Mutating a minibinder against a DUF3127 domain-containing protein

The surface this binder covered was a pair of beta strands on a DUF3127 domain-containing protein, along with the loop between them and a short helix nearby. It offered exposed backbone, some hydrophobic side chains and several charges. The 80-residue minibinder met it mainly with its third strand and second helix.

Target sequence: MDNEIKIKGTVAVLCPLRQGRSKSTGALWQSQVFVLDTGGRFPCKVPIKLFGEAVEKFPLRLGQEVTAYIDLDGREYNGVWYSEIKAWKIEYSTGAAQA

Starting binder: GPPRREFEFKFKDGDNENTLRIIEIGDEIILEKMYGKRPMSRRRYFDLFMRHVAKEASPEQRAVVAKHAKEIKELILLNQ

Predicted complex (target, then binder):
């Protein structure tokens, strides 16, 4: 059985590509956040992160309809937990245009 | 915490306007890169940015780029 989590939507926001160097490992990192608008009766704006090689493998444009395959994760900072949604695969769709 | 300064550079490639922000935190930097309507190669982005700095940047902007020149180059070009 497939346990993949996926979310379909339209790219509503493209945030800038961020790049830096990890203090703990010295390795270079990059990430880009995009916001999917799920549409429908109760639309959600869902911020999703592409990290590392995924940033270049999955180019995005405003207004594209995509299906993002995601991992749900979290980070703790000063006793506070924050959600993080990361995409490891993007499928590009013409499905919204057909509907 | 460590001092934070932010610098923003806008530079064109034809009809595309690209943006680079340098966020300096202490002696380290984070880059925020935005291409215009179309992506370009990392080499071209870097070359256009450095040309913009040479021709149009303020003294303070030139100084931060000079201070971090090696890291800026590495961050922009490393996966070539």
């Amino acid at each position: 059985m497939d346990n993949e989590i996926k979310i379909k939507g339209t790219v509503a926001v493209l945030c800038p590509l961020r790049q830096g160097r990890s203090k703990s490992t010295g390795a270079l990192w990059q990430s880009q956040v995009f916001v999917l608008d799920t549409g429908g009766r109760f639309p959600c704006k869902v911020p999703i992160k592409l990290f590392g090689e995924a940033v270049e493998k999955f180019p995005l444009r405003l207004g594209q309809e995509v299906t993002a395959y995601i991992d749900l994760d979290g980070r703790e900072y000063n006793g506070v937990w924050y959600s993080e949604i990361k995409a490891w695969k993007i499928e590009y769709s013409t499905g919204a245009a057909q509907a | 915490g460590p001092p934070r300064r932010e610098f923003e550079f806008k530079f064109k490639d034809g009809d595309n306007e690209n943006t680079l922000r340098i966020i300096e935190i202490g002696d380290e930097i984070i880059l925020e890169k935005m291409y215009g309507k179309r992506p370009m190669s990392r080499r071209r982005y870097f070359d256009l940015f450095m040309r913009h700095v040479a021709k149009e940047a303020s003294p303070e902007q030139r100084a931060v780029v000079a201070k971090h020149a090696k890291e800026i180059k590495e961050l922009i070009l490393l996966n070539q």

Every structure and binding outcome here came from prediction, with nothing measured in an experiment.

At the start, binder Leu31 and Lys33 formed backbone hydrogen bonds with target Gln19 and Leu17, pairing strand with strand. Binder Glu32 formed a salt bridge with target Arg18, binder Glu71 and Glu74 with target Arg21, and binder Arg42 with target Glu56. Each round mutated the working design, meaning the best one so far, and was compared with it. All mutations refer to the binder.

Round 1 tried Glu32Lys, and computed binding went down sharply. On the third strand, Glu32 had rested against target Arg18 and paired with its charge. The mutant had no reliable predicted pose, so its contacts could not be read, but replacing an attraction with a repulsion in the middle of the paired strand was a likely cause.

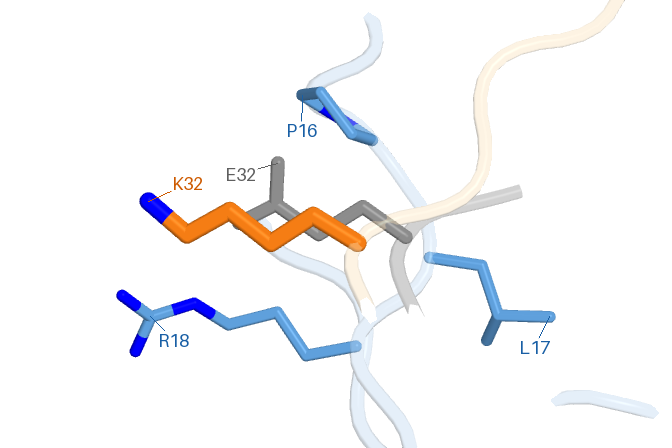
Glu32Lys near target Pro16, Leu17 and Arg18, with the old side chain in gray, the new one in orange and target residues in blue. Dashes in these pictures mark polar contacts in a single prediction; a bond that most other predictions lack is treated as absent in the text.

In round 2, Glu28Lys came out behind in the prediction. Glu28, earlier on the same strand, had lain against Lys23 in the target's loop, whereas the lysine made no lasting contact. Although there had been no salt bridge to lose, an acid was probably a more comfortable neighbor for that positive side chain.

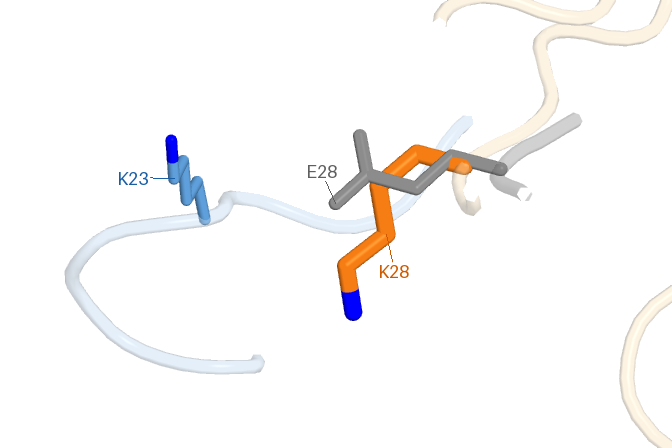
Glu28Lys beside target Lys23.

Round 3 combined Leu31Lys/Arg42Leu, with a strongly negative predicted effect. Leu31 had supplied backbone pairing to target Gln19, and Arg42, on the first helix, had bridged to target Glu56. No trustworthy pose emerged. Leucine could not keep that salt bridge, and lysine may have unsettled the strand, but the two effects could not be separated. The starting sequence remained the working design.

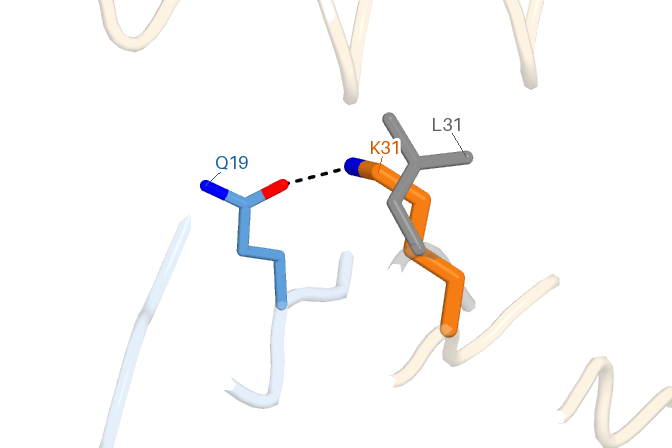
Leu31Lys next to target Gln19.

With Glu6Val/Lys33Tyr in round 4, computed binding went down. Position 6, on the first strand, had no stable target contact in either form. Tyr33 kept the lysine's backbone bond and packing with target Leu17, and added packing and a hydrogen bond with target Gln19. The contacts did not explain the loss, a reminder that a busier interface need not be a better one.

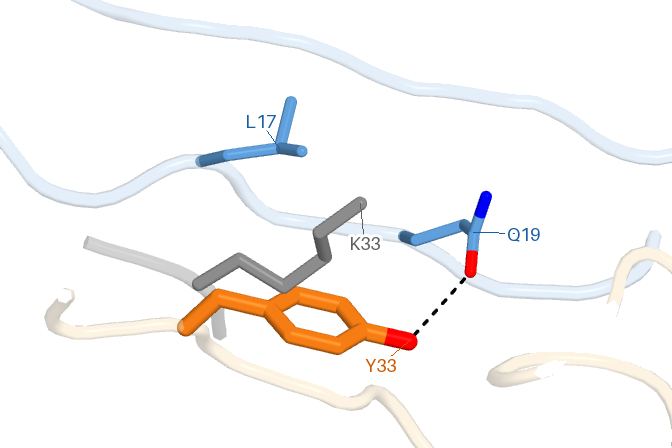
Lys33Tyr with target Leu17 and Gln19.

Round 5, Ile29Val/Glu74Lys, left predicted binding about level and was not kept. Ile29 had only grazed target Gly20, and valine grazed both Gly20 and Gln19. On the second helix, Lys74 replaced a salt bridge to target Arg21 with a nearby positive charge. That this was tolerated suggested the bridge was dispensable, perhaps because binder Glu71 was also there to partner the arginine.

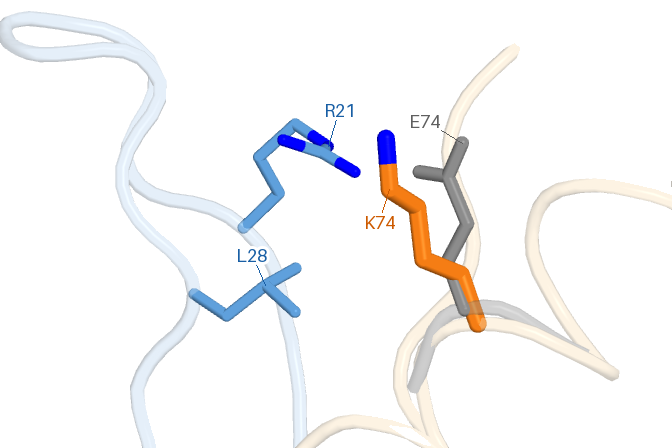
Glu74Lys near target Arg21 and Leu28.

Lys33Arg, in round 6, came out ahead in the prediction and entered the working design. Arginine preserved the backbone bond and packing with target Leu17 while also lying against target Gln19 and hydrogen bonding to it. Its long, flexible side chain and guanidinium tip suited reaching a polar neighbor. Tyrosine had made the same contacts in a losing design, however, so those alone could not account for the gain.

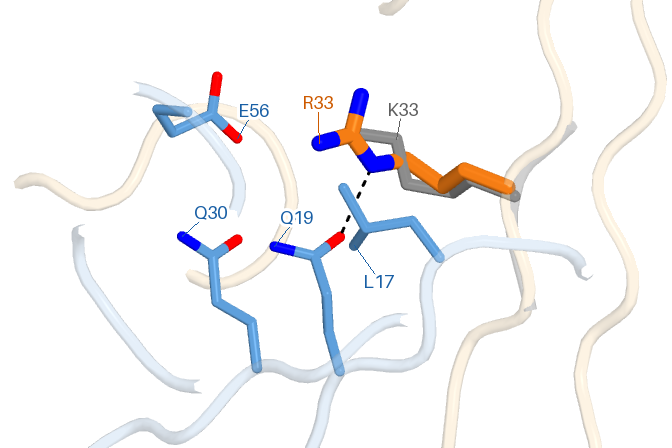
Lys33Arg among target Leu17, Gln19, Gln30 and Glu56.

Round 7 introduced Met34Gln/Lys73Glu, and the predicted effect was neutral. Met34, on the third strand, had covered target Cys15 and Pro16, while glutamine retained only Pro16. Position 73 on the second helix did not engage the target with either charge. An uncharged side chain of similar length seemed adequate at 34, but the working design stayed as it was.

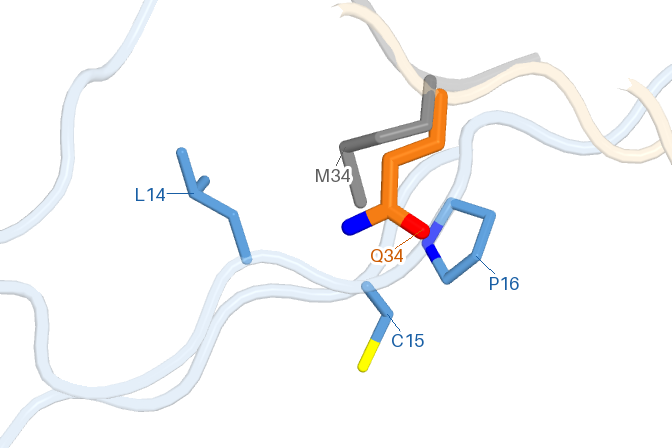
Met34Gln by target Leu14, Cys15 and Pro16.

Computed binding hardly moved for Glu6Val/Ser58Thr in round 8, and the pair was dropped. Neither the strand position 6 nor the loop position 58 held a target contact before or after. Because Glu6Val appeared harmless here, the tyrosine became the likelier source of the loss in round 4.

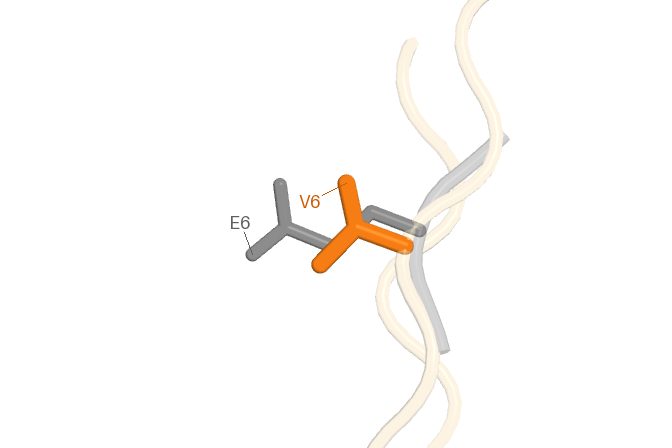
Glu6Val, with no target residue close enough to be drawn.

Round 9 tested Leu75Phe/Leu78Ile, which came out far behind in the prediction. Leu75, on the second helix, had nestled against target Gln19 and Gly20, with a hydrogen bond to Gln19 involving backbone. Leu78, in the tail beyond that helix, had only brushed target Gln19, Leu28 and Gln30. The mutant could not be placed with confidence. A rigid ring might have been too bulky so close to the target's backbone, though this round alone could not assign blame.

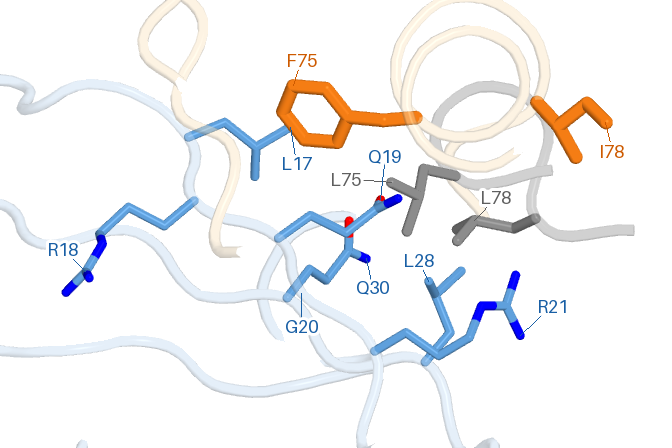
Leu75Phe/Leu78Ile along target Leu17 to Arg21, with Leu28 and Gln30.

For Arg33Tyr/Glu71Tyr in round 10, the predicted effect was heavily negative. Tyr33 reproduced the arginine's contacts with target Leu17 and Gln19. On the second helix, Tyr71 still leaned on target Arg21 but could not form the glutamate's salt bridge, and new packing of binder Leu78 on target Leu28 did not compensate. The lost charge pair was a plausible cause, although tyrosine at 33 was already under suspicion.

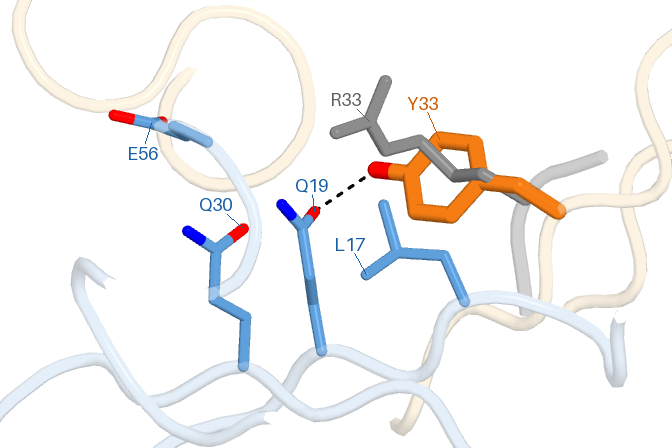
Arg33Tyr with target Leu17, Gln19, Gln30 and Glu56.

Round 11 made Met34Lys/Glu71Lys, and computed binding fell steeply. Met34 had sat on target Cys15 and Pro16, and Glu71 had both packed and paired with target Arg21. With no dependable pose, the new contacts were unknown. Both designs that removed the acid at 71 had now fared badly, which pointed to its importance, though each carried a second mutation.

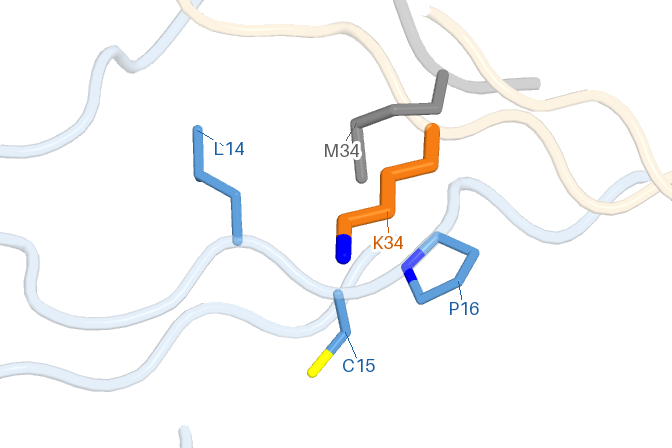
Met34Lys near target Leu14, Cys15 and Pro16.

Gln61Glu, in round 12, finished about even in the prediction and was not adopted. This binder position on the second helix had no regular contact with the target as an amide or as an acid. Extra negative charge apparently offered little without a partner to receive it.

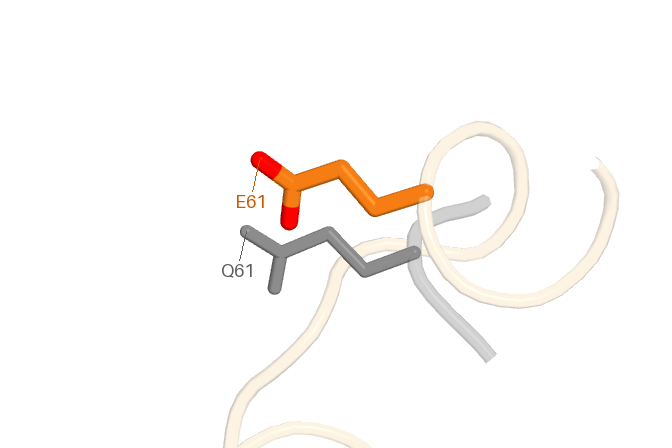
Gln61Glu, which had no target residue near enough to show.

Round 13 paired Lys10Glu/Leu75Met, with no appreciable predicted effect, so the working design stood. Position 10 on the first strand stayed out of the interface. Met75 kept the leucine's hydrogen bond and its packing on target Gln19 and Gly20, and reached target Leu28 as well. A flexible hydrophobic chain seemed to fit this spot, even if the extra reach brought no evident benefit.

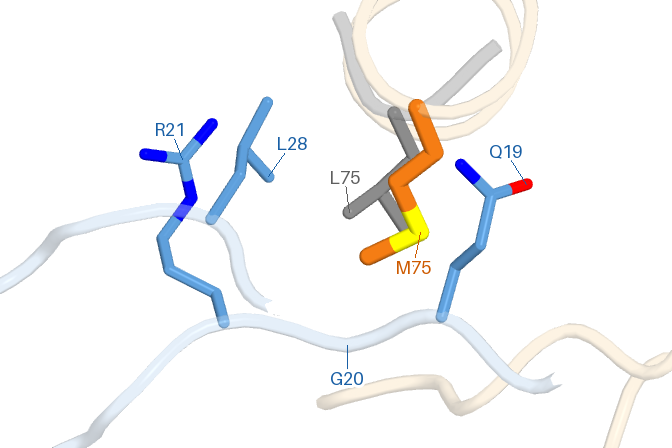
Leu75Met against target Gln19, Gly20, Arg21 and Leu28.

In round 14, Asn18Val/Arg33Ser also left computed binding essentially unchanged and was set aside. Binder position 18, on the second strand, made no persistent contact either way. Ser33 kept only the backbone bond to target Leu17, giving up the arginine's packing and its bond to target Gln19, while binder Tyr35 now packed on Leu17. That neighbor may have covered for the smaller residue, and the Gln19 bond looked optional.

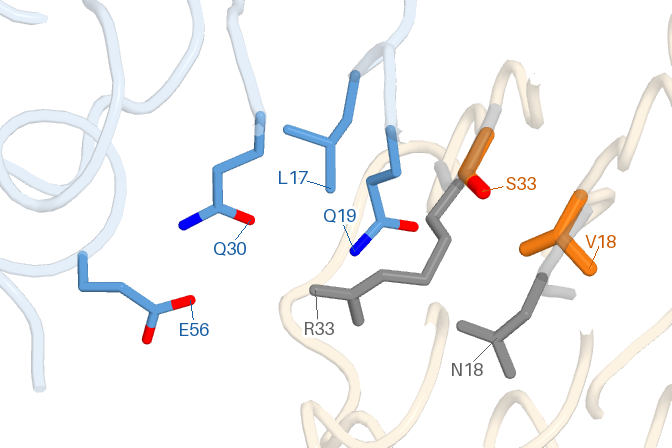
Arg33Ser/Asn18Val, shown with target Leu17, Gln19, Gln30 and Glu56.

Round 15 brought Lys37Ser/Leu78Ile. Computed binding went up, and both mutations were carried forward. Lys37, in a loop, had lacked a steady partner, whereas Ser37 formed a hydrogen bond involving backbone with target Arg61. Ile78 settled onto target Leu28 and Gln30, which leucine had merely skimmed, and binder Asn79 and Gln80 gained hydrogen bonds to target Glu56. Isoleucine's branching may have seated the tail better, though the credit belonged to the pair. Its presence in an improved design also made Phe75 the likelier problem in round 9.

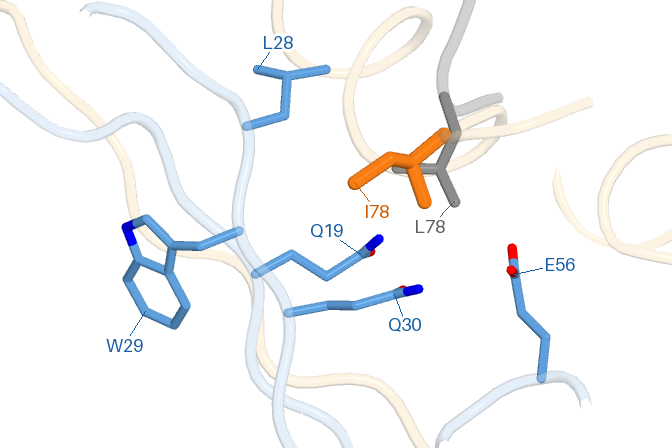
Leu78Ile among target Gln19, Leu28, Trp29, Gln30 and Glu56.

The predicted effect of Arg42Tyr in round 16 was negligible, and arginine stayed. From the first helix, Arg42 had hydrogen bonded to target Gln30 and both packed and formed a salt bridge with target Glu56. Tyrosine kept the hydrogen bond and the packing without the charge pair. Reach and hydrogen bonding therefore seemed to matter more here than charge, consistent with the poor showing of the design containing Leu42.

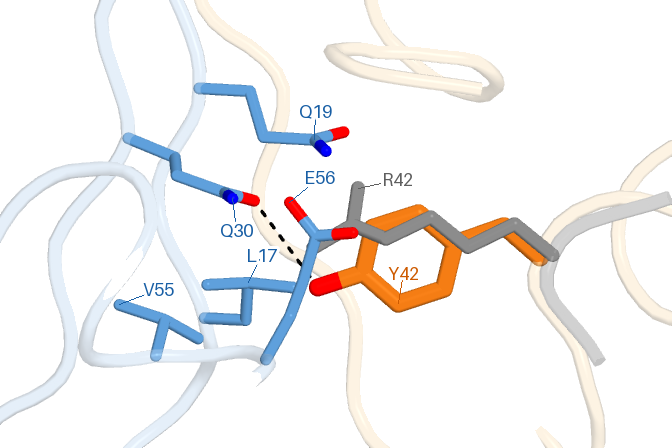
Arg42Tyr with target Leu17, Gln19, Gln30, Val55 and Glu56.

Round 17, Arg33Val/Glu74Ala, came out ahead in the prediction and became the working design. Valine kept the backbone bond to target Leu17 and packed on it, as arginine had stopped doing by this stage, but gave up the hydrogen bond to target Gln19. Ala74 lost the salt bridge to target Arg21 and lightly touched target Leu28. Binder Glu32 also stopped packing on target Arg18, though their salt bridge survived. Valine favors strands and alanine favors helices, so better local structure may have outweighed the lost polar contacts. Neither mutation was tested alone.

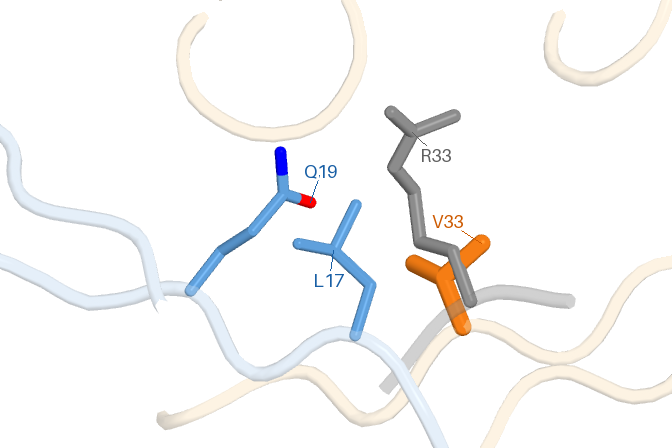
Arg33Val beside target Leu17 and Gln19.

Leu31Tyr, in round 18, sent computed binding down a long way and was discarded. The backbone bond to target Gln19 persisted and binder Glu32 regained its packing on target Arg18, but binder Ile30 came off target Trp29 and binder Gln80 lost its bond to target Glu56. Since the changes appeared at other positions, leucine may have been supporting the binder's shape in a way that the larger, more polar tyrosine could not.

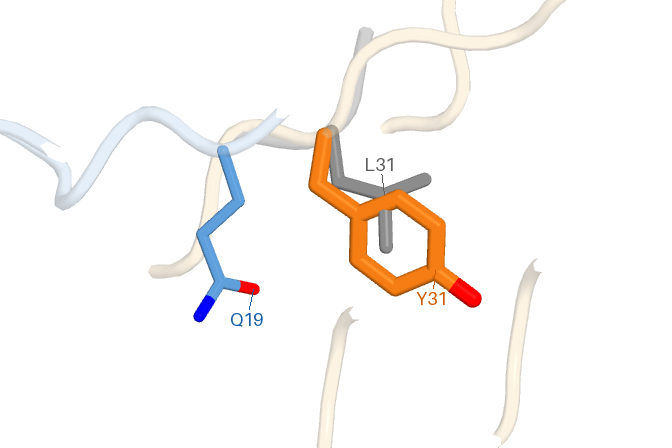
Leu31Tyr alongside target Gln19.

Round 19 tried Ile76Glu/Ile78Asn, and the pair landed well behind in the prediction, by a wide margin. Ile76, on the second helix, had just touched target Gln19, and glutamate lost even that. Ile78 had packed on target Leu28, Trp29 and Gln30, while asparagine only skirted Gln19, Leu28 and Gln30. Binder Leu75 left target Leu28, and binder Arg42 and Gln80 lost their respective packing and hydrogen bond with target Glu56. Added contacts from binder Glu32 to target Arg18 and binder Arg42 to target Gln19 did not make up for it. Replacing two hydrophobic residues with polar ones probably loosened this whole end of the binder.

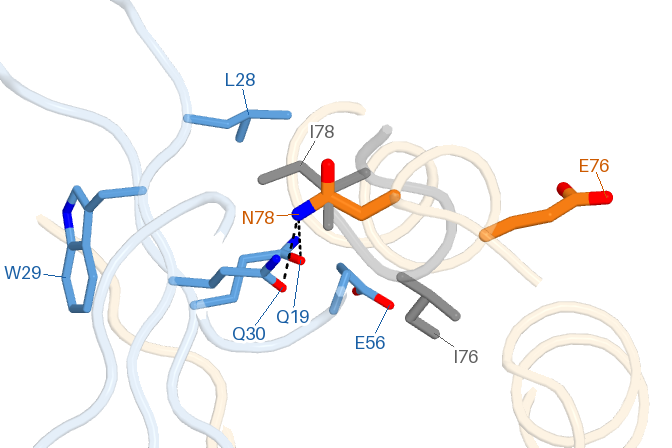
Ile78Asn/Ile76Glu near target Gln19, Leu28, Trp29, Gln30 and Glu56.

The best design overall was the one from round 17, differing from the start by Lys33Val/Lys37Ser/Glu74Ala/Leu78Ile. Its interface was modelled with confidence, and it came out far ahead of the starting binder in the prediction.

Final binder: GPPRREFEFKFKDGDNENTLRIIEIGDEIILEVMYGSRPMSRRRYFDLFMRHVAKEASPEQRAVVAKHAKEIKALILINQ

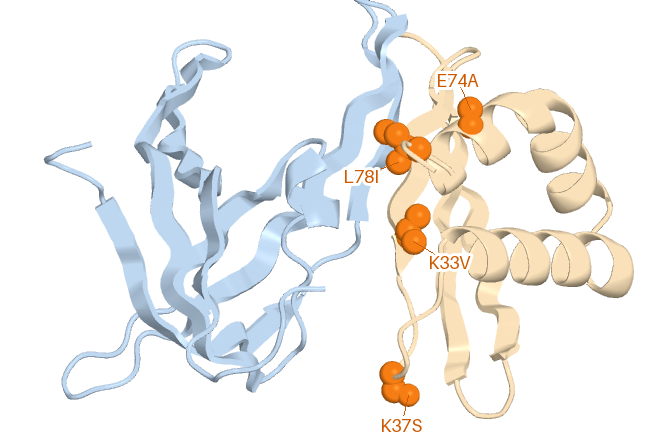
The whole final complex, with the target in pale blue, the binder in pale orange and side chains that differ from the start as orange spheres.

For this target, the predictions favored a binder strand whose backbone paired with target Gln19 and Leu17 through positions 31 and 33. Leucine was preferred at 31, while 33 accepted valine, arginine or serine. Beside them, binder Ile30 covered target Trp29, and methionine or glutamine at 34 covered target Pro16. Acids were favored at binder 32 facing target Arg18, at 28 facing target Lys23 and, less directly shown, at 71 facing target Arg21. The acid at 74 was expendable.

The predictions also favored leucine or methionine at binder 75 against target Gln19 and Gly20, and isoleucine at 78 on target Leu28, Trp29 and Gln30. Position 42 suited a long hydrogen-bonding side chain, arginine or tyrosine, reaching target Gln30 and Glu56, with binder Asn79 and Gln80 also bonding to Glu56. The clearest things to avoid were lysine at 28 or 32 and tyrosine at 31. On the evidence of paired mutations, the predictions also disfavored aromatic rings at 33 and 75, loss of the acid at 71, and polar replacements at 76 and 78.